The binder, an antibody Fv, covers a mixed surface on a response regulatory domain-containing protein from Candidatus Campbellbacteria. Helices contribute a hydrophobic patch rich in leucine and tryptophan, while neighbouring loops present a phenylalanine, acidic side chains and a glycine-proline segment. All structures and effects on binding described here are computed rather than measured.

Target sequence: MKKTILIIEDFAELLRLWKKLLSNEAFVLTAETLQQAEELFQRHKKEIDLIAVDGEVNGPVNNTVILIKKITEEFPSAKILAISGDDNNNKILINAGCGHSVTKPDTWKKIAELLA

Starting Fv: VH: EVQLQESGPSLVKPSQTLSLTCSVTGDLISRNLWSWIRKFPGNKLEYMGYILFLDYTGYHPSLKSRISITRDTSKNQHYLQLSSVTTEDTATYYCANFNLRYWGEGTLVTVSA VL: DIVLTQSPATLSVTPGDSVSLSCRASQSVDTKLHWYQQKSHESPRLLIKYASYLESGIPSRFSGSGSGTDFTLSINSVETEDFGMYFCQQSKEANPTFGGGTKLEIK

The predicted pose of the binder on its target:
């Protein structure tokens, strides 16, 4: 039975590739902006099984911290995966509410692992 | 901390293949996404292409028939090949990460008879 | 391709002057416009990302503004280490493009 994931990343080529790699395992919602991410989260929050979020989306490093905190407050059971290549930034995102972290090249494998 | 270094021949003859190596230290290339850029005489910069995980690539349309970007994660290196070069391919070649934050030192390649 | 046109091509100034460098895009790049400095014999250095966000370690005398098609890099009180080339770069498309550069030189 397919689960639903939301991937938040501003590099559209990565989103397209991740959606292709994961489409047999999940319904994949994608957001390229924080505004799109908020809209999709609010519309689908009861259906979303996993949220993967880059620490940087069209702005400064860790500009997704506020969104992560909001998701954690509104949906405490949400699994949130931080996408970051920097150990210090990963710690900041974990402190904001992400339960897991991964680098961009390993993201699709980590998502598949967490959905199983 | 992450450092990139280009290496390869500084002189290539027309019609040959230009081959360059980017050696990465301070991180594993399997943990990042990588790009090649070149700077022509007269300070024109051209993004050449990238390589992602699973060796998925994207190339500048004008180079697509002549360019190949590859990697070897066991050597922590990625590579540029540009075939059928002409004197117009004379440039300083840079490797970088995908968002162009970390750049190598650059290597000048001259194409001449 | 999205063409980025930088002006002026050369800007001759005395240290202490404040300057503005222009980058104009042939179509909207939203805020996906970045600024680089390249000094002689060095590789490009990211200064400003997403039009206005100063990269870590870059002096506060650098600032950026703009959206859509018109962007400005400003240097308040130019210092001697600031002379060199400045490039804008767009990331709206998967294969980014660069402007032709502005040379900042001592008068």
């Amino acid at each position: 039975m397919k689960k639903t994931i939301l991937i938040i990343e501003d590099f559209a080529e990565l989103l397209r590739l991740w959606k292709k790699l994961l489409s047999n395992e999940a319904f994949v919602l994608t957001a390229e902006t924080l505004q799109q991410a908020e809209e999709l989260f609010q519309r689908h929050k009861k259906e979303i099984d996993l949220i993967a979020v880059d620490g940087e989306v069209n702005g400064p490093v860790n500009n997704t911290v506020i969104l992560i905190k909001k998701i954690t407050e509104e949906f405490p059971s949400a699994k949130i995966l931080a996408i970051s290549g920097d150990d210090n930034n990963n710690k900041i995102l974990i402190n904001a509410g992400c339960g897991h972290s991964v680098t961009k090249p390993d993201t699709w494998k980590k998502i598949a692992e967490l959905l199983a | 901390e992450v450092q990139l270094q280009e290496s390869g021949p500084s002189l290539v003859k027309p019609s040959q293949t230009l081959s360059l190596t980017c050696s990465v230290t301070g991180d594993l290339i399997s943990r990042n996404l990588w790009s090649w850029i070149r700077k022509f005489p007269g300070n024109k910069l051209e993004y050449m292409g990238y390589i992602l995980f699973l060796d998925y690539t994207g190339y500048h349309p004008s180079l697509k028939s002549r360019i190949s970007i590859t990697r070897d994660t066991s050597k922590n290196q990625h590579y540029l090949q540009l075939s059928s070069v002409t004197t117009e391919d004379t440039a300083t070649y840079y490797c970088a990460n995908f968002n162009l934050r970390y750049w190598g030192e650059g290597t000048l390649v001259t194409v001449s008879a | 391709d999205i063409v980025l046109t930088q002006s002026p091509a050369t800007l001759s100034v005395t240290p202490g002057d404040s300057v503005s460098l222009s980058c104009r895009a042939s179509q909207s790049v939203d805020t996906k416009l970045h600024w680089y400095q390249q000094k002689s014999h060095e590789s490009p250095r990211l200064l400003i990302k997403y039009a206005s966000y100063l990269e870590s370690g870059i002096p506060s005398r650098f600032s950026g503004s703009g959206s859509g098609t018109d962007f400005t890099l400003s240097i308040n009180s130019v210092e001697t280490e600031d002379f060199g080339m400045y490039f804008c770069q767009q990331s709206k498309e998967a294969n980014p493009t660069f402007g032709g550069g502005t040379k900042l030189e001592i008068k």

Numbering is sequential along each chain and follows no antibody scheme. In the starting design, heavy-chain F53 in CDR-H2 sits against target L14, L17, W18, L21, P105 and W108. Heavy-chain F98 in CDR-H3 meets target F11, light-chain Y50 and Y53 in CDR-L2 cover target N58 to P60, and heavy-chain R101 and light-chain K49 form salt bridges with target E56. This Fv is the initial lead, and each design is built on and compared with the current lead.

Design 1, heavy-chain F98L + light-chain Y53L, has lower predicted affinity. The leucines keep the contacts of the rings they replace, with target F11 and with target G59 and P60 respectively. Flat aromatic faces may cover these surfaces better, but the contacts alone do not explain the drop.

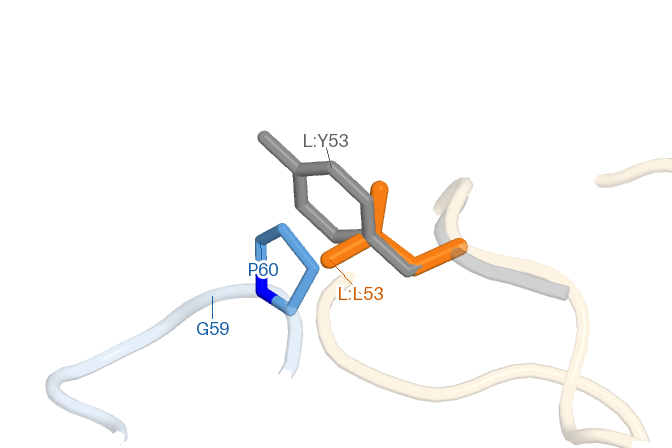
Light-chain Y53L beside target G59 and P60, with the old side chain in gray, the new one in orange and target residues in blue. Only one of the repeated predictions is pictured each time, with dashes for its possible hydrogen bonds; the text counts only contacts that most of the models share.

With heavy-chain F53W + Y56F, predicted affinity is lower in design 2. The tryptophan keeps target L14 and P105 and reaches K104, but leaves L17, W18, L21 and W108, suggesting that it is too bulky to seat in the helical patch. Heavy-chain F56 rests on target L17 as the tyrosine does.

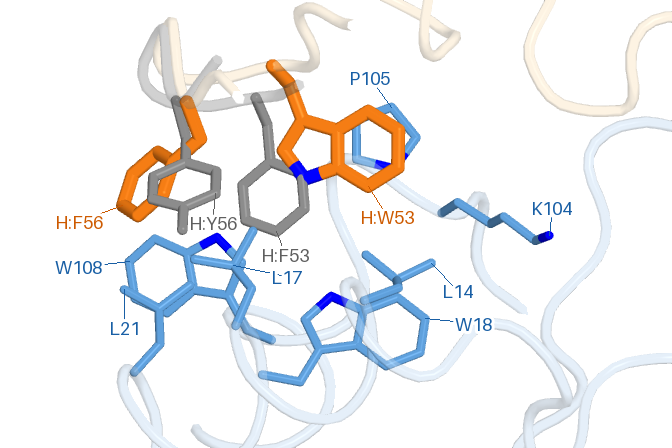
Heavy-chain F53W + Y56F with target L14, L17, W18, L21, K104, P105 and W108.

Design 3 combines heavy-chain L54T + light-chain K49R, and predicted affinity is much lower. In the current lead, the leucine contacts target L21 and W108, and the framework lysine pairs with target E56. The mutant cannot be placed reliably on the target, so the fate of these contacts is unknown.

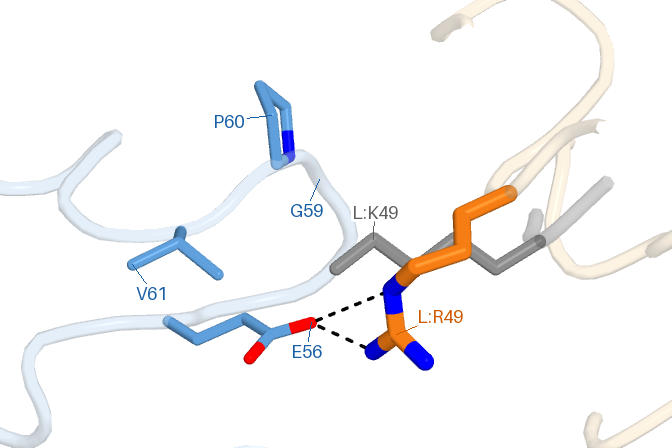
Light-chain K49R near target E56, G59, P60 and V61.

Heavy-chain R31F + L52G, design 4, gives far lower predicted affinity. Both original residues make only marginal contact, the CDR-H1 arginine near target G85, D87, T103 and P105, and the CDR-H2 leucine near target L14 and L17. No dependable complex emerges, though glycine could plausibly loosen the loop that presents heavy-chain F53.

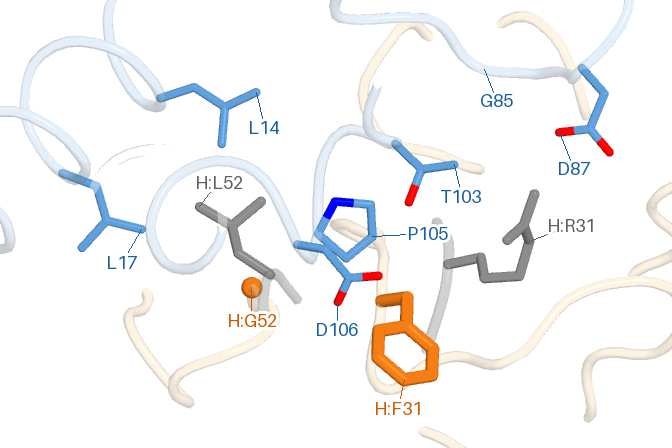
Heavy-chain R31F + L52G with target L14, L17, G85, D87, T103 and P105.

In design 5, heavy-chain L52A + light-chain K32R, predicted affinity is also much lower. The original CDR-L1 lysine only grazes target D10, E32 and N58, and arginine preserves its charge. The binding mode is uncertain, but shortening the leucine may remove support from CDR-H2.

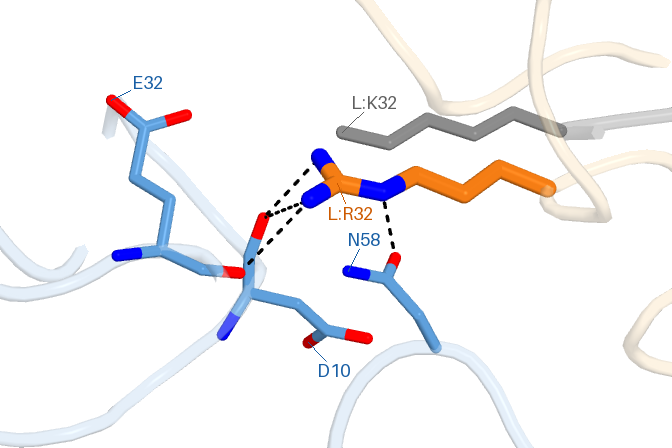
Light-chain K32R beside target D10, E32 and N58.

Design 6 carries heavy-chain L54I + Y56S and has sharply lower predicted affinity. Serine removes the ring that lies on target L17, while isoleucine changes the branching next to target L21 and W108. Either could disturb the helical patch, but the new geometry is too uncertain to tell.

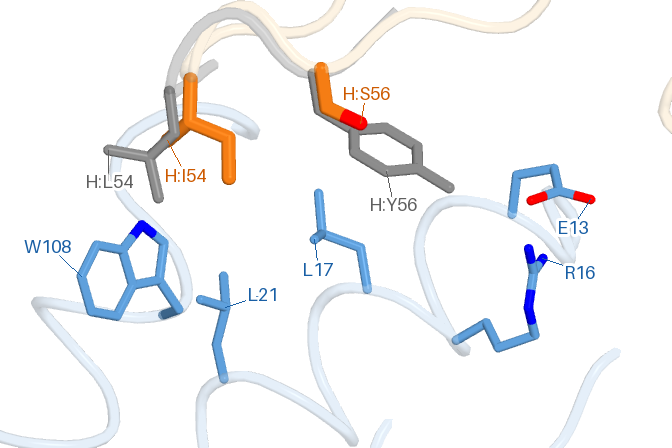
Heavy-chain L54I + Y56S with target E13, R16, L17, L21 and W108.

Heavy-chain L33I + L54E leaves predicted affinity about unchanged in design 7. The CDR-H1 side chain at position 33 shifts from target L14 to F11, and the glutamate only brushes target W108. Heavy-chain F53 loses target L17 and W108 but gains K104. The new contacts may offset the losses, and the mutations are not carried forward.

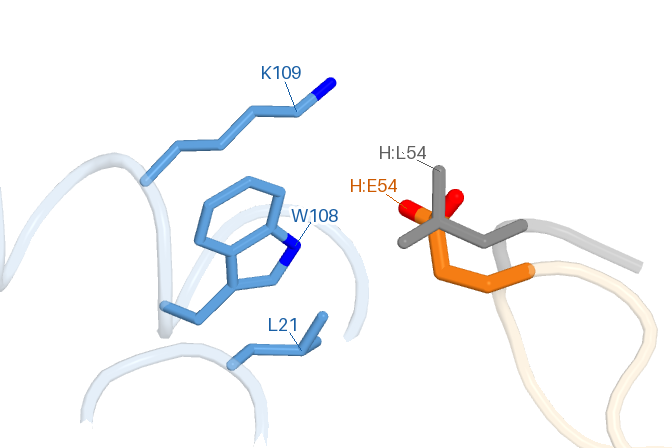
Heavy-chain L54E near target L21, W108 and K109.

For design 8, heavy-chain F98N + light-chain K49R, predicted affinity is lower. The small, polar asparagine gives up target F11, and heavy-chain F53 loses target W108. The arginine keeps the salt bridge to target E56 and adds a hydrogen bond to the G59 backbone, which apparently does not make up for the lost packing.

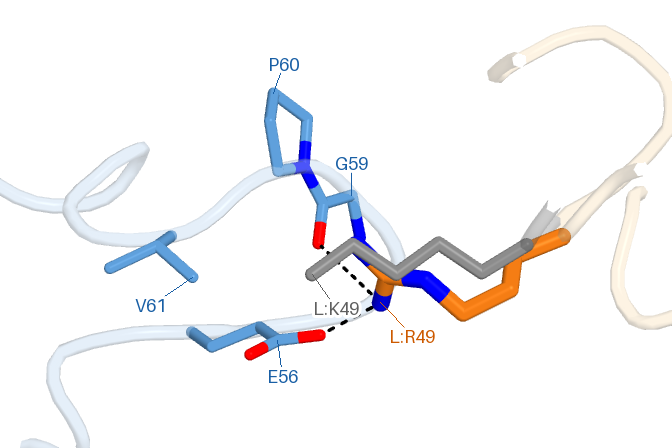
Light-chain K49R with target E56 and the G59 to V61 segment.

Design 9 introduces light-chain K32T + Y53I, with much lower predicted affinity. Beta-branched residues replace a peripheral lysine and the ring covering target G59 and P60. No reliable placement is found, although the result fits design 1 in suggesting that an aliphatic side chain suits this loop poorly.

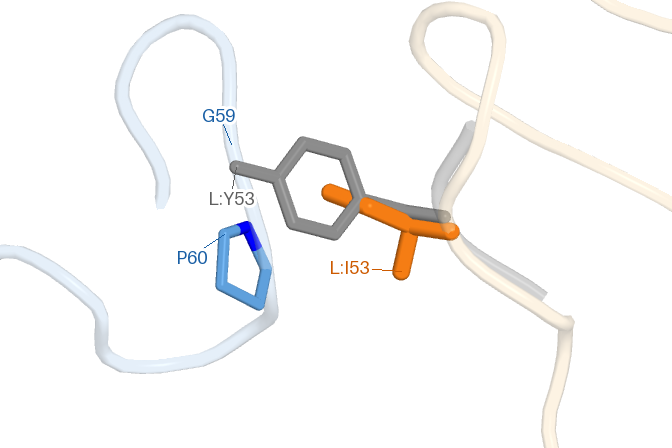
Light-chain Y53I beside target G59 and P60.

After heavy-chain R31N + light-chain Y53W, design 10 shows essentially the same predicted affinity. Like the arginine, the asparagine sits loosely by target T103 and P105. The tryptophan keeps target P60 but not G59, so another aromatic appears tolerable here. The current lead stays in place.

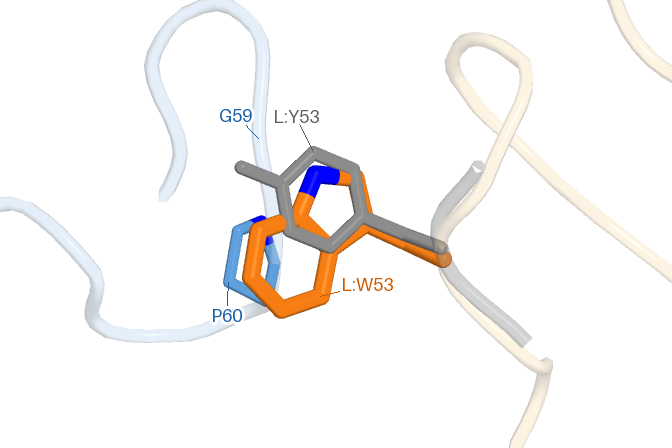
Light-chain Y53W beside target G59 and P60.

Design 11, heavy-chain S30N + L52Y, has far lower predicted affinity. The original serine scarcely reaches target P105, and the mutant's contacts cannot be assigned. Smaller and larger replacements of heavy-chain L52 both accompany large losses, which hints at a role in shaping the loop, though none is tested alone.

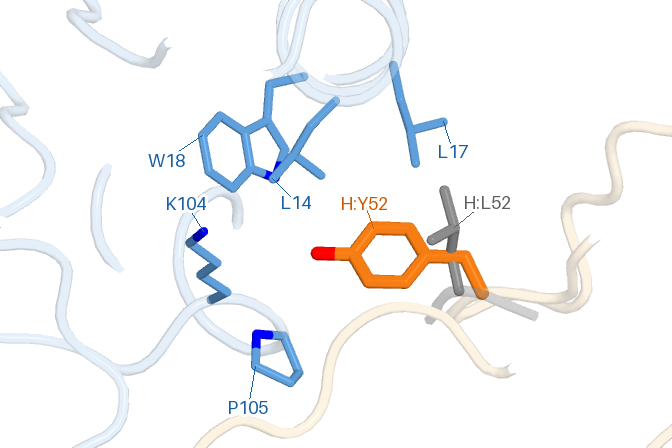
Heavy-chain L52Y with target L14, L17, W18, K104 and P105.

Pairing heavy-chain F53W + light-chain A94H in design 12 makes predicted affinity much lower. Both mutations add bulk, one in the helical patch and one where CDR-L3 meets target E13. The complex is poorly defined, but crowding by tryptophan would be consistent with design 2.

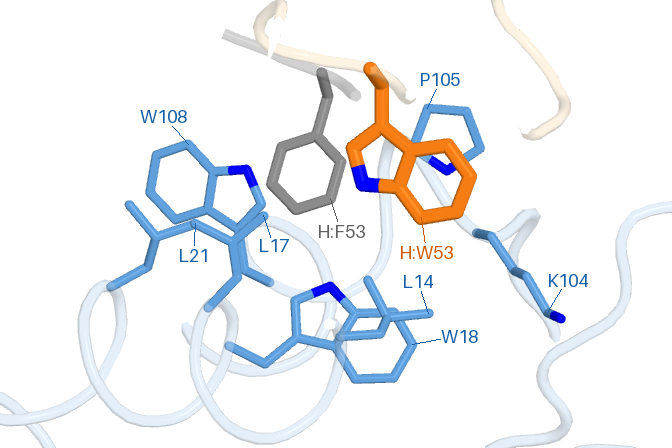
Heavy-chain F53W among target L14, L17, W18, L21, K104, P105 and W108.

Design 13 carries heavy-chain N32H + F98Y, and predicted affinity is higher. The tyrosine retains target F11 and also lies against K104, while the CDR-H1 histidine, like the asparagine, only skims target P105. Nearby, heavy-chain R31 gains packing with target T103, and heavy-chain L33 with target K104. A ring with a polar tip may suit a site between phenylalanine and lysine, although the histidine could also help by adjusting its loop. This design becomes the current lead.

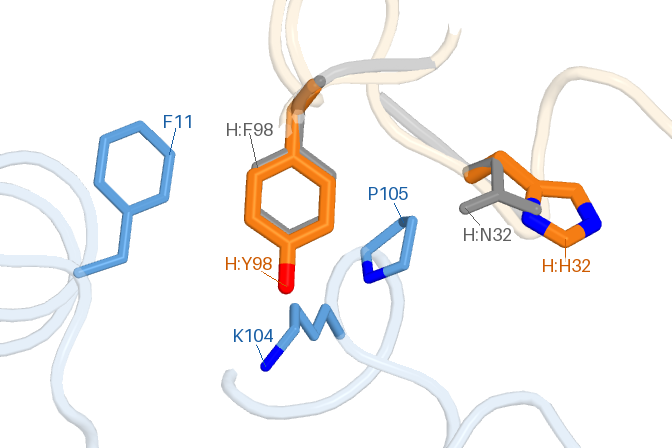
Heavy-chain N32H + F98Y with target F11, K104 and P105.

Light-chain Y50R + Y53F, design 14, gives much lower predicted affinity than the new lead. The arginine replaces a hydrogen bond to target D10 with a salt bridge and keeps N58, but loses G59. The phenylalanine still covers target G59 and P60. A charge pair, which is costly to desolvate, may be a poor substitute for the ring at light-chain position 50.

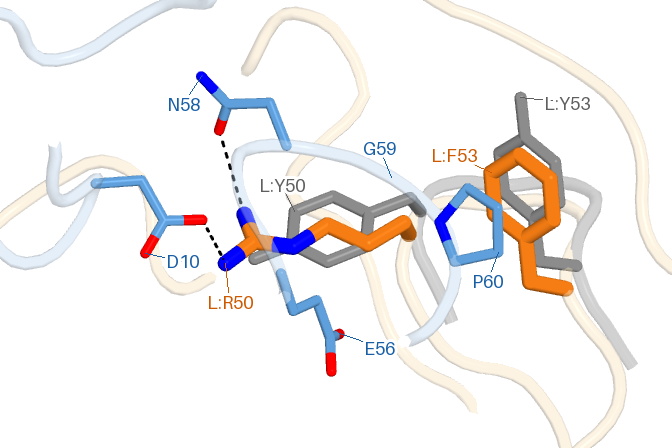
Light-chain Y50R + Y53F with target D10, E56, N58, G59 and P60.

With heavy-chain R31L + Y98R, design 15 has lower predicted affinity. The leucine loosens the contact with target T103, and the new arginine keeps target F11 but not K104, perhaps because like charges repel. Heavy-chain L33 also exchanges target L14 and K104 for F11, and heavy-chain F53 exchanges target L21 for K104.

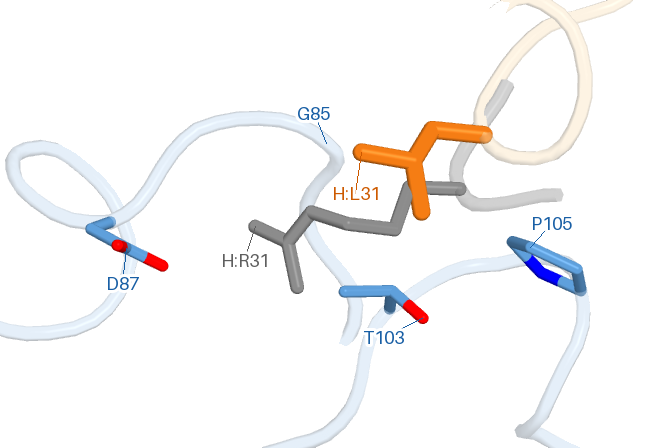
Heavy-chain R31L near target G85, D87, T103 and P105.

In design 16, heavy-chain Y56F + light-chain Y50F, predicted affinity is higher. Each ring loses its hydroxyl but keeps its packing, on target L17 and on target N58 and G59 respectively. The hydrogen bond from light-chain Y50 to target D10 disappears, while light-chain K32 gains one to the backbone of that residue and heavy-chain L33 reaches target P105. The rings seem to matter more than their hydroxyls, though neither mutation can be credited alone. Both are retained.

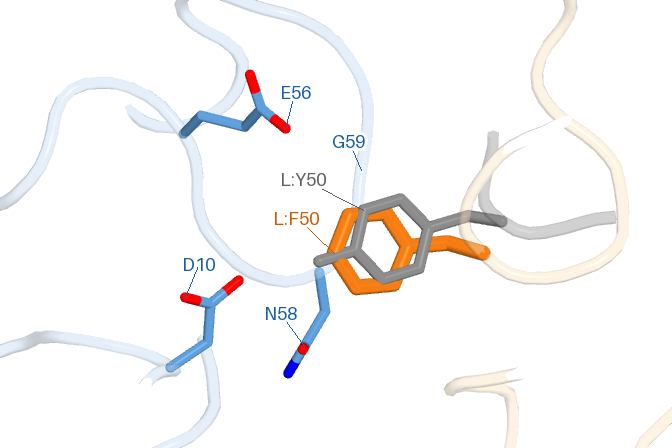
Light-chain Y50F with target D10, E56, N58 and G59.

Design 16 is the best overall, with much higher predicted affinity than the starting Fv. It carries heavy-chain N32H + Y56F + F98Y and light-chain Y50F.

Final Fv: VH: EVQLQESGPSLVKPSQTLSLTCSVTGDLISRHLWSWIRKFPGNKLEYMGYILFLDFTGYHPSLKSRISITRDTSKNQHYLQLSSVTTEDTATYYCANYNLRYWGEGTLVTVSA VL: DIVLTQSPATLSVTPGDSVSLSCRASQSVDTKLHWYQQKSHESPRLLIKFASYLESGIPSRFSGSGSGTDFTLSINSVETEDFGMYFCQQSKEANPTFGGGTKLEIK

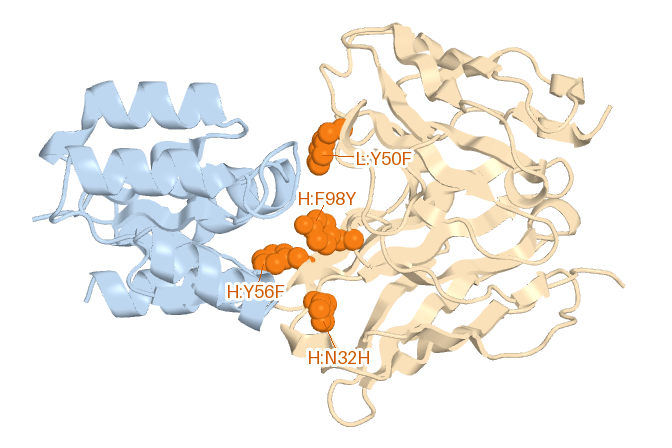
The whole final complex, with the target in pale blue, the binder in pale orange and the side chains that differ from the start as orange spheres.

On this target, the predictions favor aromatic packing bordered by polar contacts. The helical patch is best served by phenylalanine at heavy-chain positions 53 and 56, supported by heavy-chain L33 and L54. Heavy-chain position 98 favors tyrosine, which in the final model packs against target F11 and K104 and hydrogen-bonds to the latter. The target's N58 to P60 loop favors rings at light-chain positions 50 and 53. Around these, the best design has salt bridges from heavy-chain R101 and light-chain K49 to target E56, a hydrogen bond from heavy-chain Y50 to target E13, and others from heavy-chain R31 and light-chain K32 to the target backbone at G85 and D10 respectively.

Because the mutations come in pairs, preferences at single positions remain inferences. With that limit, the predictions argue against tryptophan at heavy-chain position 53, replacing heavy-chain L52, and giving up the rings at heavy-chain positions 56 and 98 or light-chain positions 50 and 53, even in exchange for a salt bridge.